# Reading side-chain swaps in a nanobody against the toxin Doc

The target is the toxin Doc from Thermaceae, possibly just one domain of it: MKPTRWLSVAEVMLLHDLALEMHGGEPGCLDPGRLESAVLQAQAEFGGQLLHPTLHEQAAAYLFHIATGHTFVDGNKRTGLLAALTFLELNSSPCTLSEDAAYELALAVGRGELDKAQIAARLRNLEG

The starting binder is a 112-residue nanobody (VHH): EVQLVESGGGLVQAGGSLRLSCVASGITFRDHLLAWYRQPPGNERDWVATILLGRLFYADSVKGRFTVSRDNAKNTLYLQMNSLEPEDTATYYCWDFNSKIWGQGTLVTVSS

In silico complex, binder last:
Amino acid sequence: MKPTRWLSVAEVMLLHDLALEMHGGEPGCLDPGRLESAVLQAQAEFGGQLLHPTLHEQAAAYLFHIATGHTFVDGNKRTGLLAALTFLELNSSPCTLSEDAAYELALAVGRGELDKAQIAARLRNLEG
Amino acid sequence: EVQLVESGGGLVQAGGSLRLSCVASGITFRDHLLAWYRQPPGNERDWVATILLGRLFYADSVKGRFTVSRDNAKNTLYLQMNSLEPEDTATYYCWDFNSKIWGQGTLVTVSS
């Protein structure tokens, strides 16, 4: 059983830099403490057990909390998506969504249309 | 002393190929966010390609023609450029987001 490779705040900030290079937008982190809280949600525990027990639920937590946390001036949705996809790659479970489908997922998350369980299901992409 | 040194540029005919290298000394590239940028004559520096944590990203203008890779044992970042076009003419720079270091650049000229 391999230990899970979690993303650090510093790694998410690099993913934000990349999101701005790819898609534009203004730099800046509005609230470093809120960013840290968003990043830590994927590994959050209750009673000594992970709140998000599977890799895809953990990836969904990255996408959800970063995309909706309003921690960056711009690029919150795309940074959240990059974090989720990069997390899955680092844990040997790469997401198979097309670029278009992944982007539409991030938009739906930003519009408040999906909960974390629904995001995890989309990231599993078992029918694709 | 920390340095990034690009090499592999030169004059090539349209449709040709070149492979650029960027060798780091004084730092280790492992797990760094690394990128290639290019600056066409008289223009701003443009993003070309990025490698981060095993993932590869490309500007639309180079997708399918350019491939970024790295060899951690040699502390080297690569850019394989195929199907070169005159608009690819530029000075190509290696950039390390983690250390905030630019290379000196290597000139690529694509003749028609």

Residues are numbered sequentially along each chain, not by an antibody scheme. All structures and outcomes here come from a prediction model, so real binding could differ.

The site on Doc is mainly helical. One stretch presents Leu14, Leu15, Asp17, Leu18, Glu21 and Met22, and another presents Leu82, Leu85, Thr86, Glu89 and Leu90. The starting nanobody reaches it through its binding loops (CDR1, CDR2 and CDR3) and part of its framework. Each variant is compared with the parent sequence, meaning the best design up to that point.

## 1. N98L

The N98L variant of the binder is predicted to keep about the same affinity. Asn98, in CDR3, only grazes Doc's Leu14, and leucine does likewise. Binder Trp47 and Leu52 pick up some packing elsewhere, without a net benefit. Position 98 seems too peripheral for a greasier side chain to matter, and the swap is not kept.

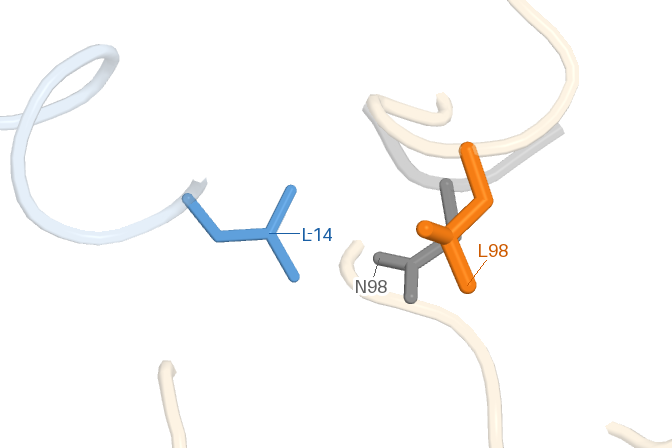
N98L beside target Leu14, with the old side chain in gray, the new one in orange and the target in blue. Each close-up shows one of several predicted models, with close polar atoms joined by dashes; a bond that most other predictions lack is treated as absent in the text.

## 2. R55W

Binding is evaluated for R55W, which is predicted to hurt it badly. In CDR2, Arg55 lies against Doc's Leu85, Thr86 and Glu89 and hydrogen-bonds to Thr86. With tryptophan, the model finds no reliable placement for the binder. A rigid double ring may not fit where a slender, flexible chain does. The parent sequence stays.

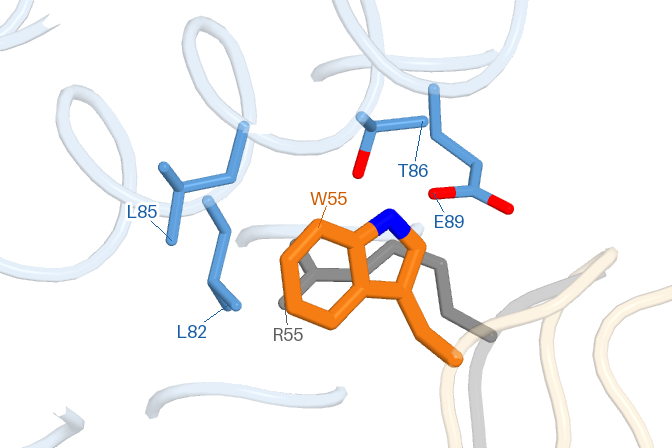
R55W with target Leu82, Leu85, Thr86 and Glu89.

## 3. R55M

Computed for R55M: tighter binding to the target. Methionine keeps arginine's packing against Doc's Leu85, Thr86 and Glu89 but gives up the hydrogen bond. That suggests the flexible, nonpolar stem is the useful part of arginine here.

Nearby contacts shift too. Binder Leu33 reaches target Leu18 and binder Trp47 reaches target Glu21, while binder Leu53 trades Doc's Thr86 for Glu89 and binder Leu52 eases off Doc's Leu15. R55M enters the parent sequence.

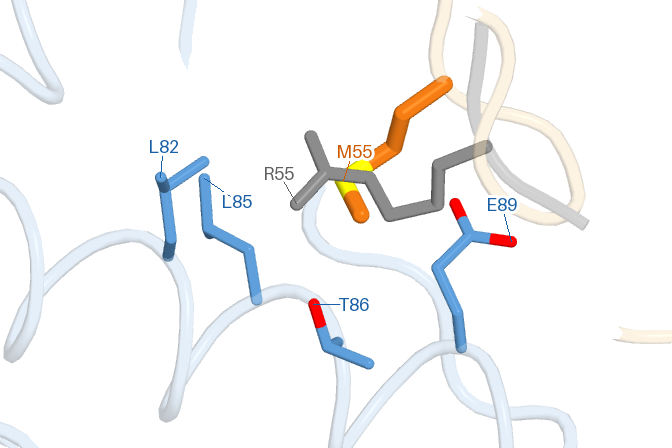
R55M with target Leu82, Leu85, Thr86 and Glu89.

## 4. K100M

Here is the call for K100M: predicted binding is sharply down. Lys100, in CDR3, forms a salt bridge with Doc's Asp17 in the current parent sequence, whereas methionine makes no lasting contact with the target. It has similar reach but no charge, which probably leaves it little to offer an aspartate. Lysine stays.

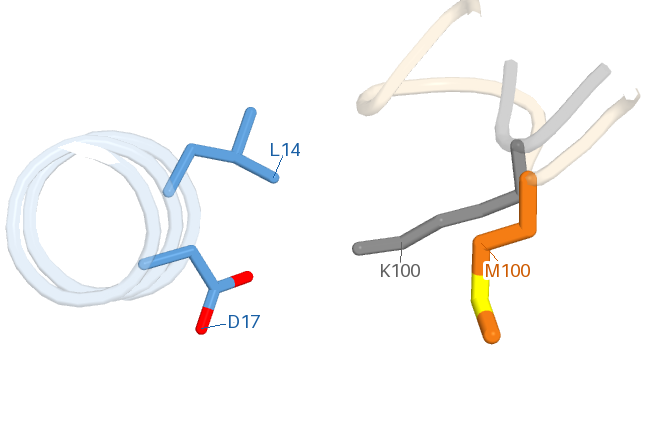
K100M with target Leu14 and Asp17.

## 5. L52M

For L52M, predicted binding to the target moves steeply downward. Leu52, in CDR2, only brushes Doc's Leu15 and Thr86. Methionine settles against Leu15, but binder Leu33 loses target Leu18 and binder Leu53 loses target Glu89. A closer contact at one position may be unsettling its neighbors, so the swap is dropped.

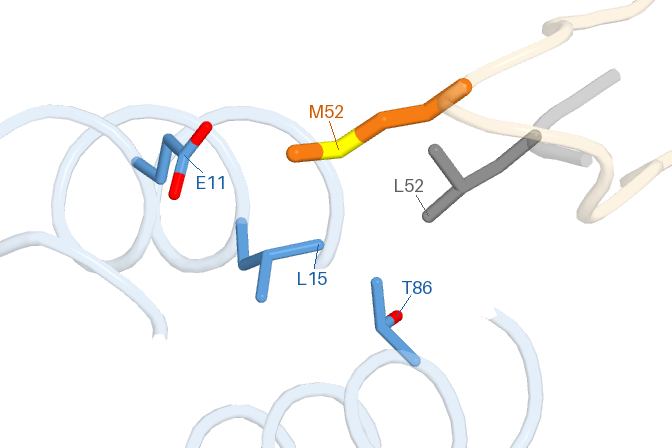
L52M with target Glu11, Leu15 and Thr86.

## 6. K100I

So here's the deal with the K100I variant: it is expected to bind the target much worse. Isoleucine cannot reproduce the salt bridge from binder Lys100 to Doc's Asp17, and no trustworthy complex emerges. Together with K100M, this suggests that a nonpolar side chain is a poor substitute for the charge. Lys100 is retained.

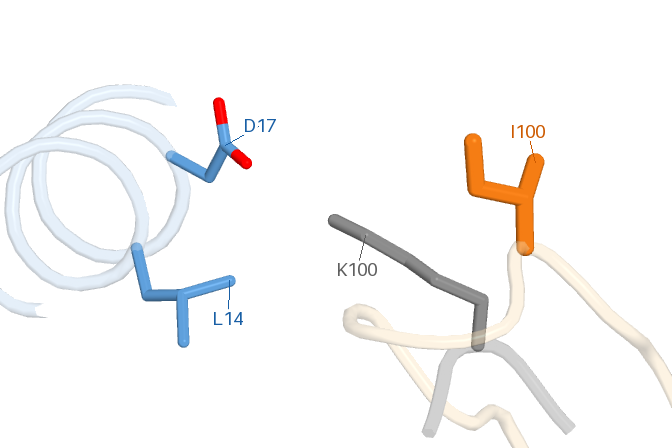
K100I with target Leu14 and Asp17.

## 7. L52R/L53M/F97Y

The L52R/L53M/F97Y variant loses a great deal of predicted affinity, and it docks differently. Arg52 replaces a light touch with packing on Doc's Leu18, a hydrogen bond to Thr86 and a salt bridge to Glu89. Binder position 53 moves from target Glu89 and Leu90 to Leu18, while CDR3 position 97 leaves target Asp17 and Leu18 for Leu85.

The new polar bonds look attractive, but they belong to a less favorable arrangement. No single swap can be blamed, and none is kept.

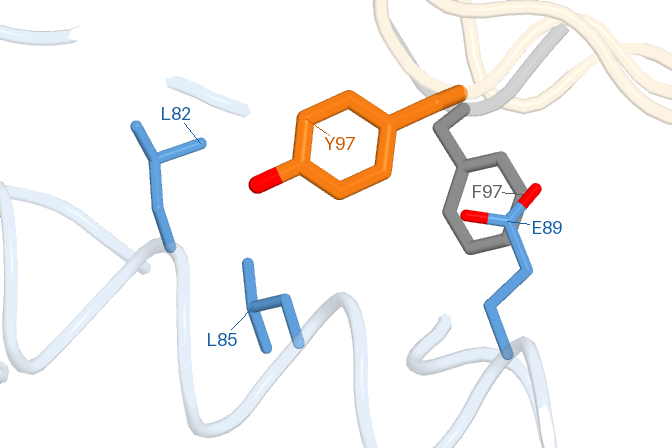
F97Y with target Leu82, Leu85 and Glu89, the old binder overlaid on the new pose.

## 8. L53A/G54D/F57V

Evaluated together, L53A/G54D/F57V severely hurts predicted binding. In the parent's CDR2, Leu53 rests on Doc's Glu89 and Leu90, Gly54 skims Glu89, and Phe57 covers Leu18, Met22 and Leu82. The variant has no dependable docking position. It shrinks two hydrophobic side chains and puts an acid near a glutamate, any of which could contribute. The parent sequence stands.

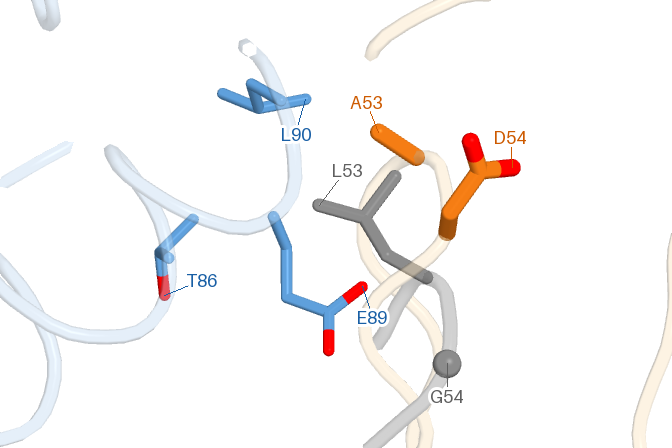
L53A and G54D with target Thr86, Glu89 and Leu90.

## 9. L33M

Computed for L33M: stronger binding to the target. This CDR1 position packs against Doc's Leu14 and Leu18 both before and after, so the contacts alone don't explain the gain. Perhaps the longer, unbranched methionine molds itself better to those leucines. L33M joins R55M in the parent sequence.

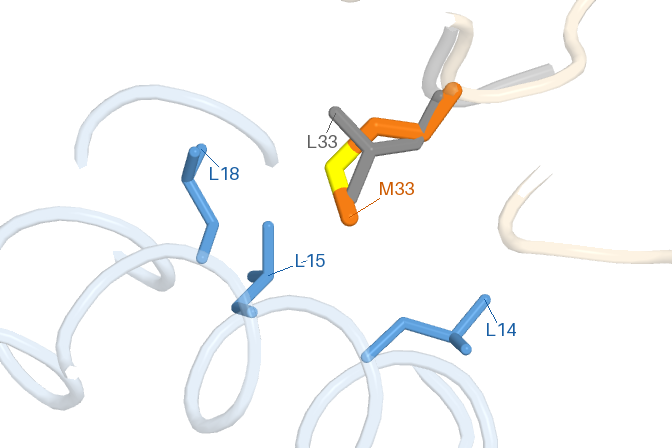
L33M with target Leu14, Leu15 and Leu18.

## 10. M33L/L52I/L53F

The call for M33L/L52I/L53F is that predicted binding is far down. Back as leucine, binder position 33 only grazes Doc's Leu14 and Leu15, instead of packing on Leu14 and Leu18. Ile52 now meets target Leu18, and Phe53 keeps target Leu90 while exchanging Glu89 for Thr86. Binder Lys100 also regains its salt bridge to target Asp17, without rescuing the variant.

Undoing L33M plausibly costs something, but the CDR2 swaps may as well. All three are discarded.

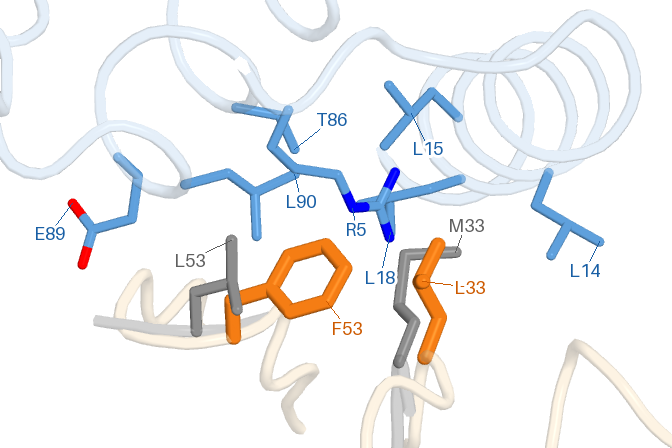
L53F and M33L with target Arg5, Leu14, Leu15, Leu18, Thr86, Glu89 and Leu90.

## 11. F57D

In short, F57D sends predicted binding strongly downward. The binder's Phe57 bridges the two stretches of the site by covering Doc's Leu18, Met22 and Leu82. With aspartate, the model cannot place the binder convincingly. The likely cost is both lost ring packing and a charge facing a greasy patch. Phenylalanine stays.

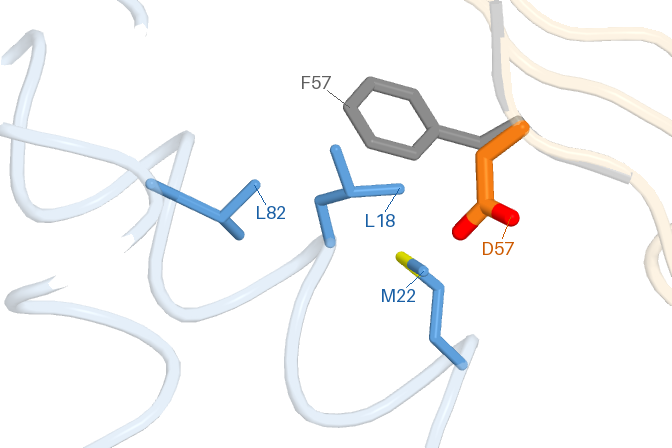
F57D with target Leu18, Met22 and Leu82, the variant overlaid on the earlier design's pose.

## 12. T28K/G54R/F97Y

Here's the deal with T28K/G54R/F97Y: it is predicted to bind the target better. CDR1 position 28 makes no persistent target contact as either residue. Gly54, whose backbone hydrogen-bonds to Doc's Glu89 in this parent, becomes an arginine that forms a salt bridge with it. Tyr97 keeps phenylalanine's packing on target Asp17 and adds Leu14.

The charge pair and the broader ring contact are both plausible contributors, but neither is tested alone. F97Y also appears in variant 7, with different companions and the opposite result. All three swaps enter the parent sequence.

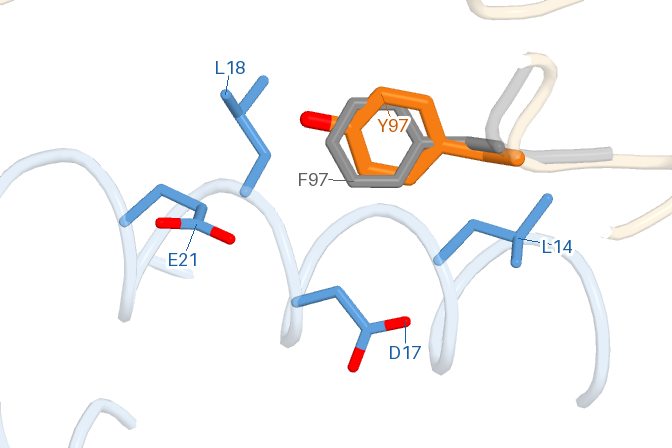
F97Y with target Leu14, Asp17, Leu18 and Glu21.

## 13. Y97N

The Y97N variant is expected to lose much of its affinity. Binder Tyr97 lies against Doc's Leu14 and Asp17, whereas Asn97 hydrogen-bonds to Glu89 in a different docking arrangement. The aromatic ring probably helps hold CDR3 on its side of the site, which a small amide cannot do. Tyrosine is kept.

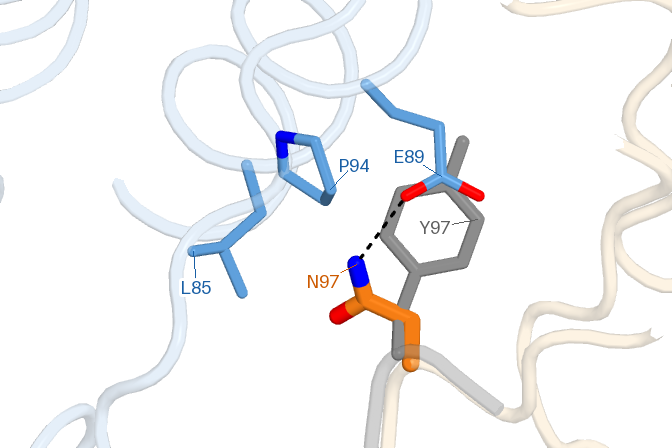
Y97N with target Leu85, Glu89 and Pro94, the old binder overlaid on the new pose.

## 14. F57R

Binding is evaluated for F57R, which the model expects to weaken it greatly. Arginine keeps contact with Doc's Leu18 but leaves Met22 and Leu82 for Leu14, Asp17 and a salt bridge with Glu21. Binder Met55 also loses target Leu85, and binder Tyr97 loses target Asp17. The new charge pair apparently cannot repay the lost hydrophobic packing, so Phe57 stays.

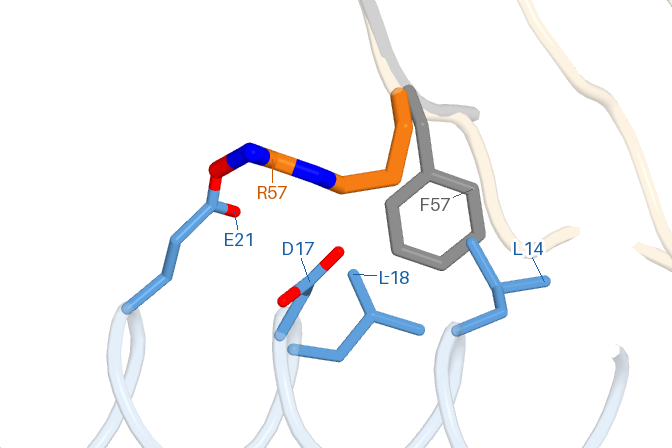
F57R with target Leu14, Asp17, Leu18 and Glu21, the old binder overlaid on the new pose.

## 15. L53V/F57I/K100R

Computed for L53V/F57I/K100R: much weaker binding to the target. No credible complex remains. Valine shortens the side chain resting on Doc's Glu89 and Leu90, and isoleucine removes the ring over Leu18, Met22 and Leu82. Arginine preserves the charge of binder Lys100, which by now only skims target Leu14 and Asp17.

Each swap keeps its broad chemical class, so shape seems to matter, though the effects cannot be separated. The parent sequence is unchanged.

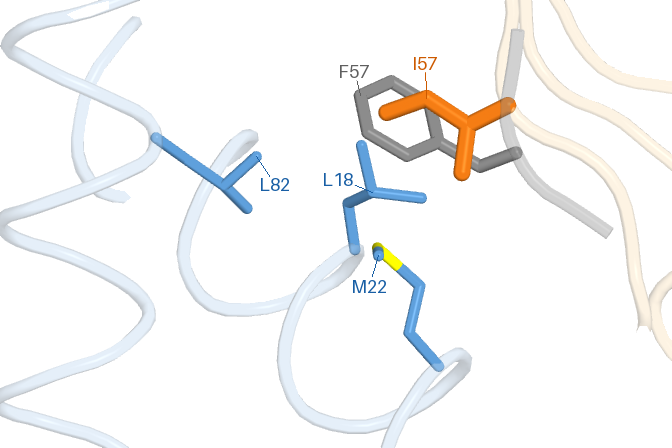
F57I with target Leu18, Met22 and Leu82.

## 16. F57N

Here is the call for F57N: computed binding is down by a wide margin. Asparagine still touches Doc's Leu18 and Met22 but no longer reaches Leu82. Since it is neutral, unwanted charge cannot be the whole story at binder position 57. Loss of the broad nonpolar ring fits all the results there, and Phe57 is retained.

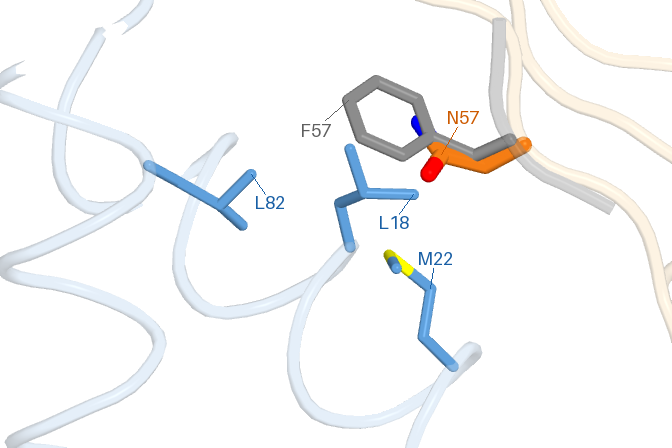
F57N with target Leu18, Met22 and Leu82.

## 17. L53R/M55Y/F57I

For L53R/M55Y/F57I, the direction of predicted binding is sharply downward. The swaps alter the CDR2 side chains covering Doc's Glu89 and Leu90 (position 53), Leu85, Thr86 and Glu89 (55), and Leu18, Met22 and Leu82 (57). The model cannot settle on a bound arrangement. Adding a ring at 55 and removing one at 57 both echo earlier losses, but neither is isolated here. None of the swaps is kept.

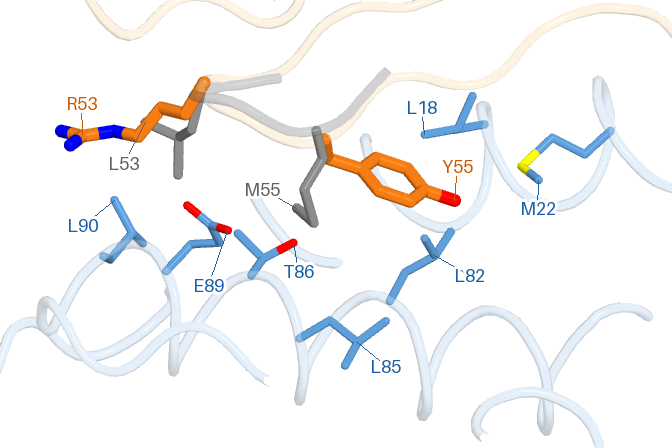
M55Y and L53R with target Leu18, Met22, Leu82, Leu85, Thr86, Glu89 and Leu90, the variant overlaid on the earlier design's pose.

## The best design and what Doc favors

The best design is variant 12, carrying T28K/L33M/G54R/R55M/F97Y: EVQLVESGGGLVQAGGSLRLSCVASGIKFRDHMLAWYRQPPGNERDWVATILLRMLFYADSVKGRFTVSRDNAKNTLYLQMNSLEPEDTATYYCWDYNSKIWGQGTLVTVSS

It is predicted to bind far better than the starting nanobody, and its interface is modelled with confidence.

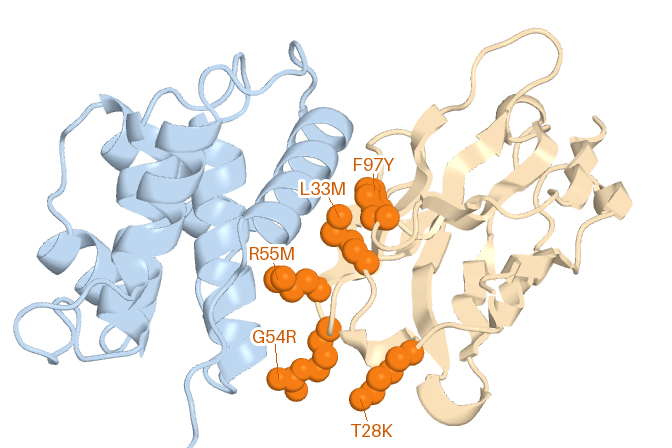
The final complex, with the target in pale blue, the binder in pale orange and side chains that differ from the start as orange spheres.

The predictions favor a well-fitted hydrophobic center, above all binder Phe57 over Doc's Leu18, Met22 and Leu82. They prefer flexible methionines at binder position 33, against target Leu14 and Leu18, and at 55, against target Leu85, Thr86 and Glu89. Binder position 97 suits an aromatic ring beside target Leu14 and Asp17.

Around that center, binder Leu52 and Leu53 are best left alone, although 53 is only changed in combinations. Binder Tyr37 hydrogen-bonds to target Glu21, and binder Trp47 and Thr50 pack on target Leu18, but none of these is varied. Positive charge appears to suit the acidic edges: binder Arg54 pairs with Doc's Glu89, and Lys100 resists nonpolar replacement, even though its salt bridge to Doc's Asp17 comes and goes.

The predictions argue against small or polar residues at binder position 57, bulky rings at 55, losing the ring at 97, and accepting a new salt bridge at the expense of established packing.